# Weighing substitutions in a minibinder against a PemK-like protein

The target, a PemK-like protein from Pseudomonadota: MPASGPAGRLGRRARPGSRFLPRGRGRRSGRLGGVRRGDFVTVALQGDLGKPRPALVVQADRFDTTAAVTLLPLSSALVDAPLLRLTIEPDERNGLRRSSQVMVDKPTTIAREKVGPTFGTASDTLMLAVSRALALFLGLA

The starting design, a helical minibinder of 77 residues: MLQRILAELEAVIDSIKSPIAVDGLRSALGYAKEKGSRESIQEAIKMIEFFLEYIGAVSEDQRRKLREIAGKLRALL

Predicted complex (target, then binder):
Amino acid sequence: MPASGPAGRLGRRARPGSRFLPRGRGRRSGRLGGVRRGDFVTVALQGDLGKPRPALVVQADRFDTTAAVTLLPLSSALVDAPLLRLTIEPDERNGLRRSSQVMVDKPTTIAREKVGPTFGTASDTLMLAVSRALALFLGLA
Amino acid sequence: MLQRILAELEAVIDSIKSPIAVDGLRSALGYAKEKGSRESIQEAIKMIEFFLEYIGAVSEDQRRKLREIAGKLRALL
């Protein structure tokens, strides 16, 4: 209960209904109460004409009440840059249609209410690779 | 006319076996049913197009129906 605290309910007007629409259920969509590290979510990033894009949540779950969420975008335009682009093959867990790459060099932080529905989850193996690649990219290893 | 198109969308959503993969479509459907506004129709189209581009949990027949539904929705704008 403290995790989504009274202020964290975002007030009635804070739902990002205008973009992905929270629907009339009165609760957030996706994984009840918010997103978790390793969730594949839909987001609308500025600069892509508001078009929804897939992204991977990389923020640790202990930070589940922050006003913003940090994630990595995905691309289906595959490039040969193995330290910066981690390839994901489609499977039932991740829900993806085609091979995609996590863009490790583009950590993006957006308002929590602009994070759209979850459509799948990453494997533990992928999240380990993402953690290692982020540490390298950010100069932490 | 909108309500009939949304019933078609709901039928396709109900036929897709992956409940987590359709959360976005179902949310957009609910918004369009509730508001019926230009904005809610545009959001439904965007979510259908996202689903068609990125989500693999559907048959080719279901994909064709989604494309048709998006086209019908776009014609209302």

The site combined strands and loops of the target. Phe50, on the binder's third helix, lay against target Thr42, Pro52, Arg53, Pro54 and Phe119, while binder Ile20 and Ile55 also leaned on that target phenylalanine. Nearby, binder Tyr54 and Gly56 formed backbone hydrogen bonds with target loop residues Arg97 and Gly95, respectively.

All structures and binding effects described here were computed, not measured in a laboratory. Each variant was made from, and compared with, the incumbent, meaning the best design so far. Residues belong to the binder unless identified as the target's.

## 1. Tyr31Phe/Gly56Ile

With Tyr31Phe/Gly56Ile, the binder was predicted to bind far less readily. Tyr31, on the second helix, had only grazed target Leu21, whereas loop residue Gly56 had bonded to target Gly95. The variant could not be placed reliably. Branched isoleucine may have resisted a backbone shape open to glycine, although the two substitutions were not separated.

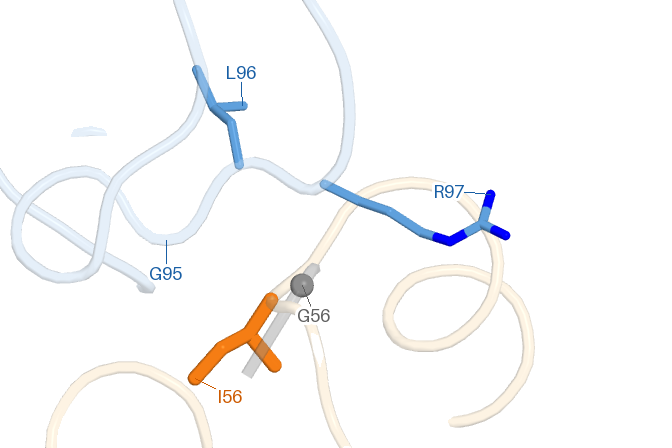
Gly56Ile beside target Gly95, Leu96 and Arg97, with the old residue in gray, the new in orange and the target's in blue. Only one of the repeated predictions is pictured each time, with dashes for its possible hydrogen bonds; the description keeps to bonds found in a majority of the models.

## 2. Ala21Gly/Glu34Asp

For Ala21Gly/Glu34Asp, the computed verdict was strongly unfavorable. Ala21 had brushed target Phe119, Glu34 had no lasting contact, and no dependable binding mode emerged after the change. Both replacements favor helices less than the originals, so the second helix, which carried them, may have been destabilized.

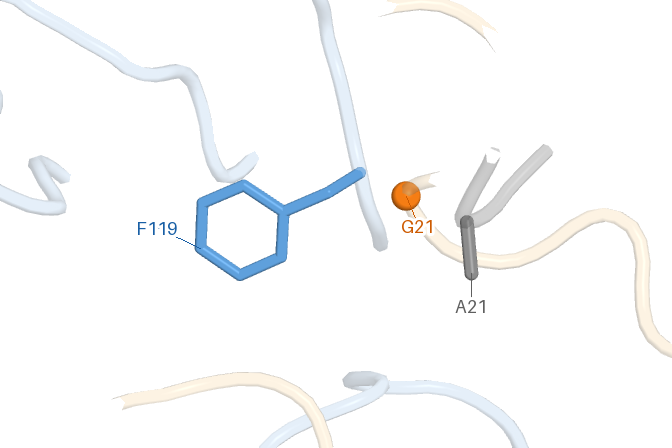
Ala21Gly near target Phe119.

## 3. Glu39Tyr/Ile55Trp

Following Glu39Tyr/Ile55Trp, modelled binding was severely impaired. Glu39, on the third helix, had no regular partner, but loop residue Ile55 had rested on target Phe119. Tryptophan may have been too bulky there, though an uncertain placement and the accompanying substitution left the cause open.

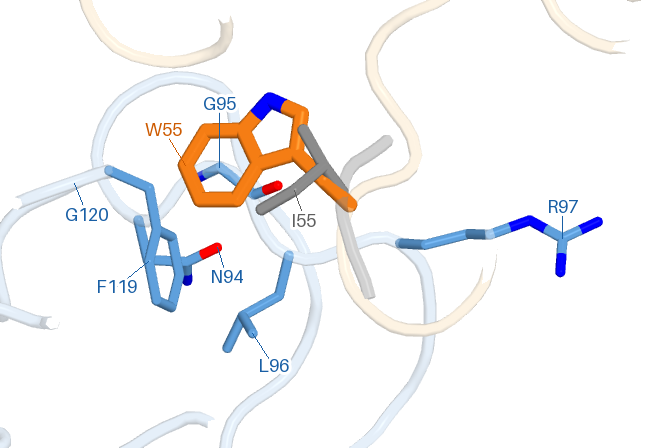
Ile55Trp laid onto the earlier design's pose, near target Gly95, Arg97 and Phe119.

## 4. Asp23Ala/Lys46Asp

Asp23Ala/Lys46Asp was predicted to bind more tightly than the incumbent. On the third helix, Asp46 kept the contact that lysine had made with target Pro52 and added a salt bridge to target Arg19. On the second helix, Asp23 had skimmed target Pro117 and Thr118, whereas Ala23 settled against the proline.

A negative charge suits an arginine neighbor, and a methyl group suits a proline ring, so either substitution could have helped. Both were carried forward.

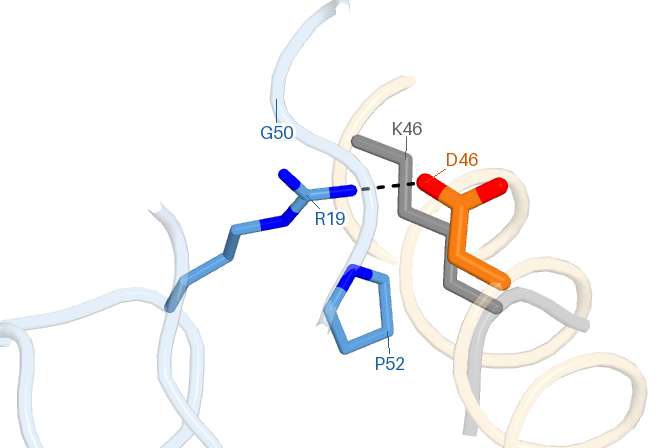
Lys46Asp with target Arg19, Gly50 and Pro52.

## 5. Phe51Thr

With Phe51Thr, the binder was expected to bind far more readily. Neither residue at this third-helix position touched the target consistently, so direct contacts did not explain the gain. Elsewhere, Glu49 acquired a salt bridge to target Lys51; removing the large ring may have let the helix seat differently. Thr51 joined Ala23 and Asp46 in the incumbent.

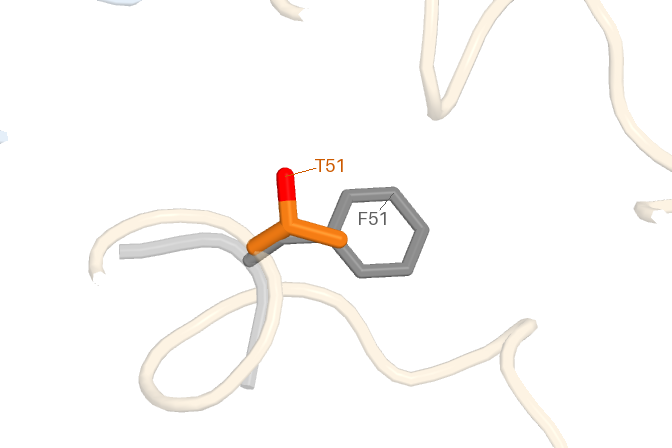
Phe51Thr, with no target residue near enough to draw.

## 6. Lys17Pro/Leu29Ala

For Lys17Pro/Leu29Ala, the predicted effect was about neutral. Position 17, in a loop, and position 29, on the second helix, lacked persistent target contacts both before and after, which may explain the tolerance. Neither substitution was kept.

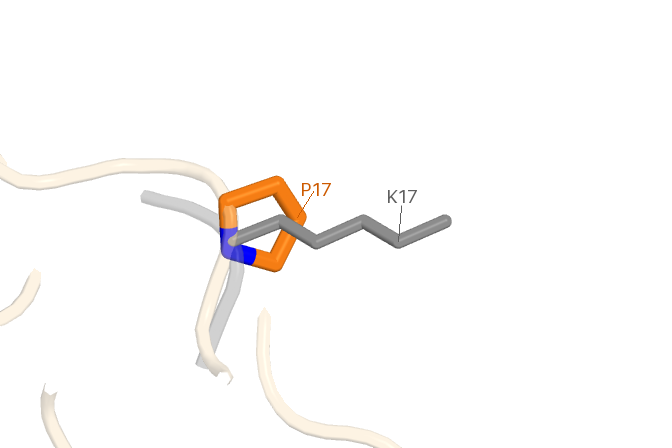
Lys17Pro, with no target residue in drawing range.

## 7. Gly24Ser/Arg74Lys

After Gly24Ser/Arg74Lys, the complex showed weaker computed binding. Gly24, on the second helix, had lightly touched target Pro117; serine also grazed target Thr42 and Gly116 without gaining a firm interaction. Position 74, on the fourth helix, had no stable contact either way. Crowding at position 24 was a plausible cause, but was not tested alone.

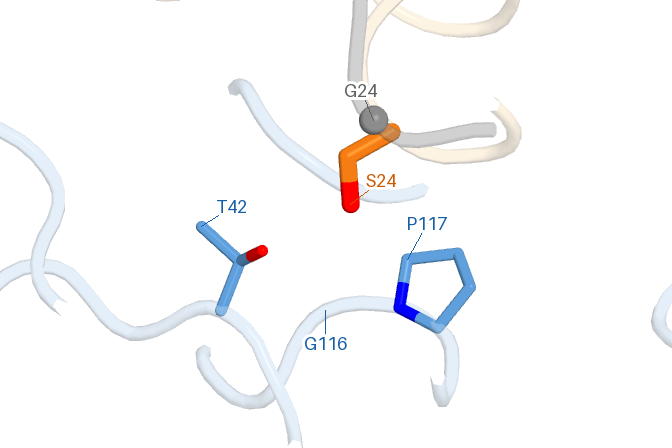
Gly24Ser near target Thr42, Gly116 and Pro117.

## 8. Ile55Gln

Ile55Gln was predicted to bind much more loosely than the incumbent. Glutamine still lay against target Phe119, and Glu53 even gained a hydrogen bond to target Ser76. A polar amide was probably a poor replacement for hydrocarbon against an aromatic ring: keeping a contact need not preserve its value.

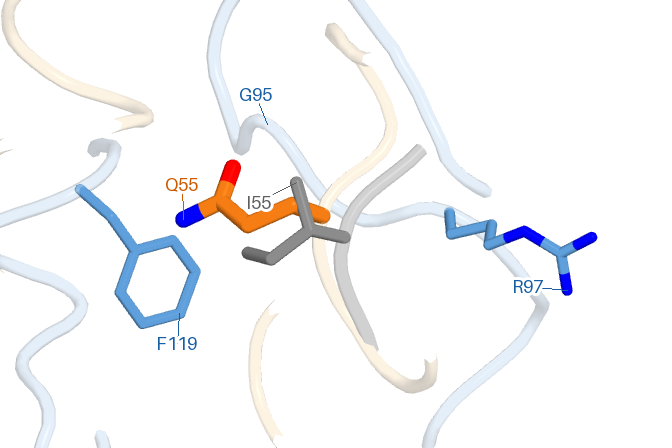
Ile55Gln with target Gly95, Arg97 and Phe119.

## 9. Tyr54Arg/Ile55Ala

Carrying Tyr54Arg/Ile55Ala, the binder was modelled as binding far less readily. Tyr54, at the end of the third helix, had covered target Pro54, and Ile55 had met target Phe119. The variant found no convincing arrangement. Lost nonpolar packing and an added positive charge near target Arg97 could both have contributed.

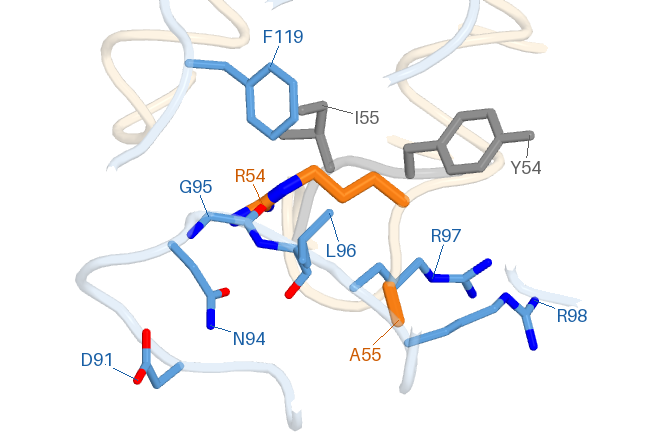
Tyr54Arg/Ile55Ala superimposed on the earlier design's pose, near target Gly95, Arg97, Arg98 and Phe119.

## 10. Gly56Trp

The computed verdict on Gly56Trp was strongly unfavorable. Tryptophan retained the backbone bond to target Gly95 and spread over the surrounding residues, including target Pro90, Asp91, Glu92, Leu96 and Arg97. These added contacts did not explain the loss. The binder's loop may need glycine's conformational freedom, a reading also consistent with the variant containing Gly56Ile.

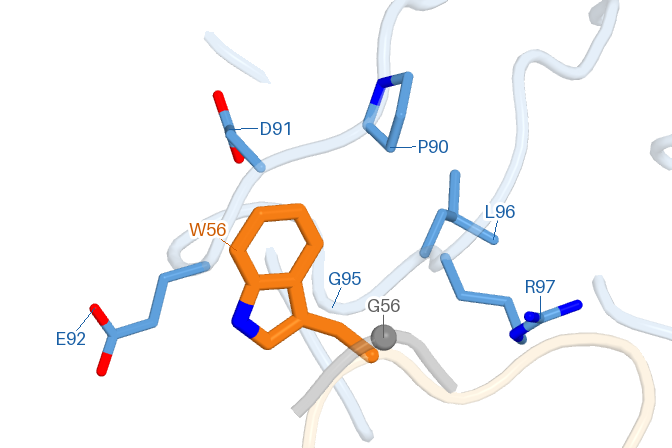
Gly56Trp among target Pro90, Asp91, Glu92, Gly95, Leu96 and Arg97.

## 11. Phe50Tyr

Following Phe50Tyr, predicted binding fell sharply. Tyrosine hydrogen-bonded to target Thr42 and kept most of the ring's neighbors, but both it and Ile20 lost contact with target Phe119. The bridge from Glu49 to target Lys51 also disappeared, while Glu53 gained hydrogen bonds to target Ser76 and Arg98. Accommodating the hydroxyl apparently cost more than the new bonds returned.

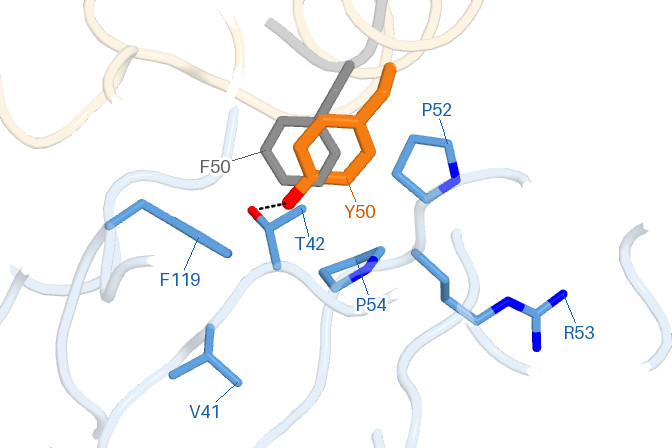
Phe50Tyr with target Thr42, Pro52, Arg53, Pro54 and Phe119.

## 12. Glu43Tyr/Ile55Phe

Glu43Tyr/Ile55Phe was expected to bind far more loosely than the incumbent. Glu43, on the third helix, had formed a salt bridge with target Arg19, which neutral tyrosine cannot do. Phenylalanine may also have fitted poorly where Ile55 had met target Phe119. No trustworthy complex emerged, and neither substitution could be singled out.

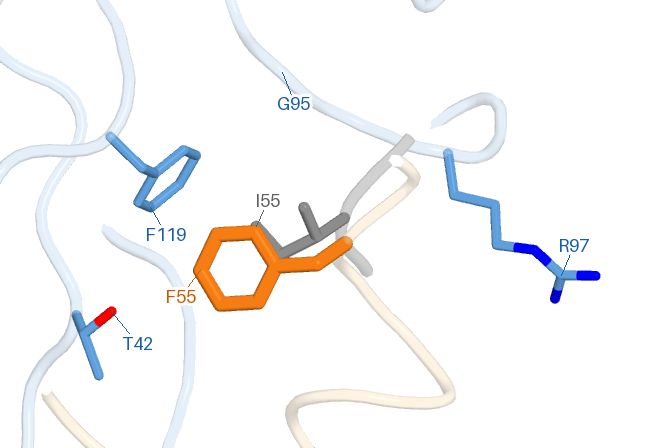
Ile55Phe near target Thr42, Gly95, Arg97 and Phe119.

## 13. Tyr54His

With Tyr54His, the binder was predicted to engage the target much less readily. Histidine preserved both the packing against target Pro54 and the backbone bond to target Arg97, so the contacts offered no clear explanation. Its smaller, more polar ring may have covered the proline less effectively.

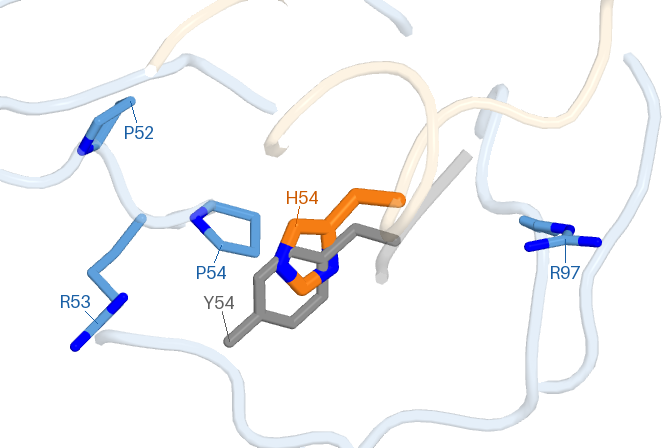
Tyr54His beside target Pro52, Arg53, Pro54 and Arg97.

## 14. Glu43Asp/Phe50Val

For Glu43Asp/Phe50Val, the modelled outcome was a large loss, and the binder's position became uncertain. Aspartate kept the charge that had paired with target Arg19 but shortened its reach. Valine was probably too small to span target Thr42, Pro54 and Phe119 as Phe50 had. Either shortening could have mattered.

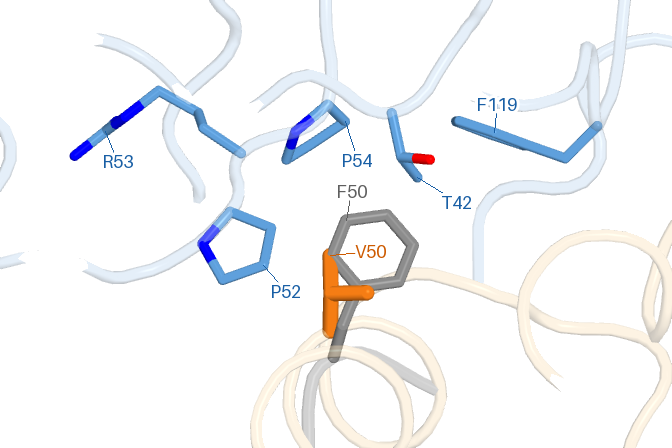
Phe50Val with target Thr42, Pro52, Arg53, Pro54 and Phe119.

## 15. Ala21Ser

After Ala21Ser, the complex showed improved predicted binding. Serine kept alanine's glancing contact with target Phe119 and also brushed target Gly95. A small hydroxyl might suit a spot near loop backbone, but no hydrogen bond was identified, and such light contacts did not establish a cause. Ser21 was carried forward.

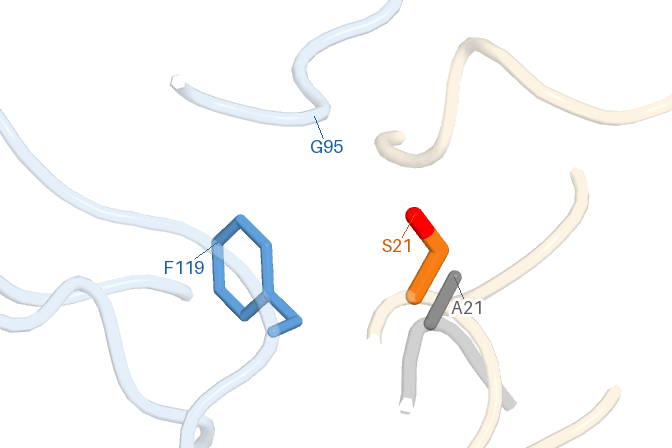
Ala21Ser near target Gly95 and Phe119.

## 16. Phe50Leu/Glu60Leu

Phe50Leu/Glu60Leu was computed to bind far more weakly than the incumbent. Leu50 reached target Thr42, Pro52 and Arg53 but missed target Pro54 and Phe119. On the fourth helix, Leu60 lost glutamate's faint contact with target Arg97.

The binder shifted: Glu53 and Tyr54 gained hydrogen bonds to target Ser76, while Glu43 lost its packing against target Arg19, Asp46 its bridge to that arginine, and Met47 its contact with target Phe20. Losing the aromatic ring was the likelier cause, though it was not isolated.

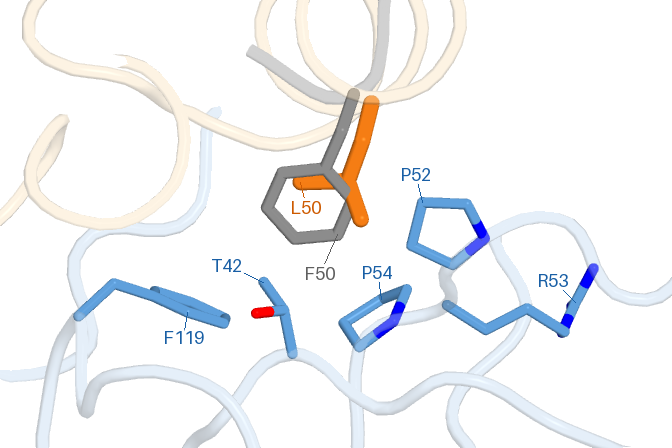
Phe50Leu with target Thr42, Pro52, Arg53, Pro54 and Phe119.

## The highest-ranked design

The best design was variant 15, which combined Ala21Ser/Asp23Ala/Lys46Asp/Phe51Thr. It ranked far above the start in predicted binding, and its interface was modelled with confidence.

Its sequence: MLQRILAELEAVIDSIKSPISVAGLRSALGYAKEKGSRESIQEAIDMIEFTLEYIGAVSEDQRRKLREIAGKLRALL

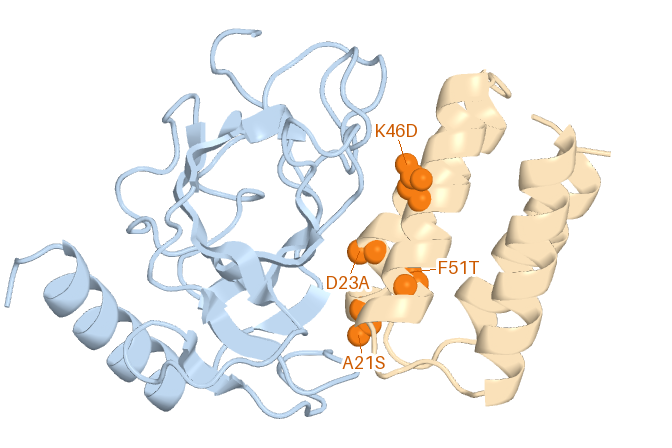
The whole final complex, with the target in pale blue, the binder in pale orange and side chains that differ from the start as orange spheres.

## What this target wants from a binder

The predictions favored a closely fitted nonpolar center: Phe50 across the target's strands, Ile20 and Ile55 on target Phe119, and Tyr54 on target Pro54. Met47 extended this patch to target Phe20, while the backbones of Tyr54 and Gly56 bonded to target Arg97 and Gly95.

Around that center, the preferred design had acidic side chains at positions 43 and 46 facing target Arg19, with Asp46 also reaching target Lys51. It had small residues on the second helix (Ser21, Ala23 and Gly24) and threonine rather than phenylalanine at position 51, despite the lack of a steady contact there.

The predictions argued against adding a hydroxyl to Phe50, or placing histidine at 54, glutamine at 55 or tryptophan at 56. Smaller side chains at 50 and aromatic ones at 55 also fared badly, though only alongside other substitutions. At these central positions, shape and chemical fit appeared to matter more than extra contacts.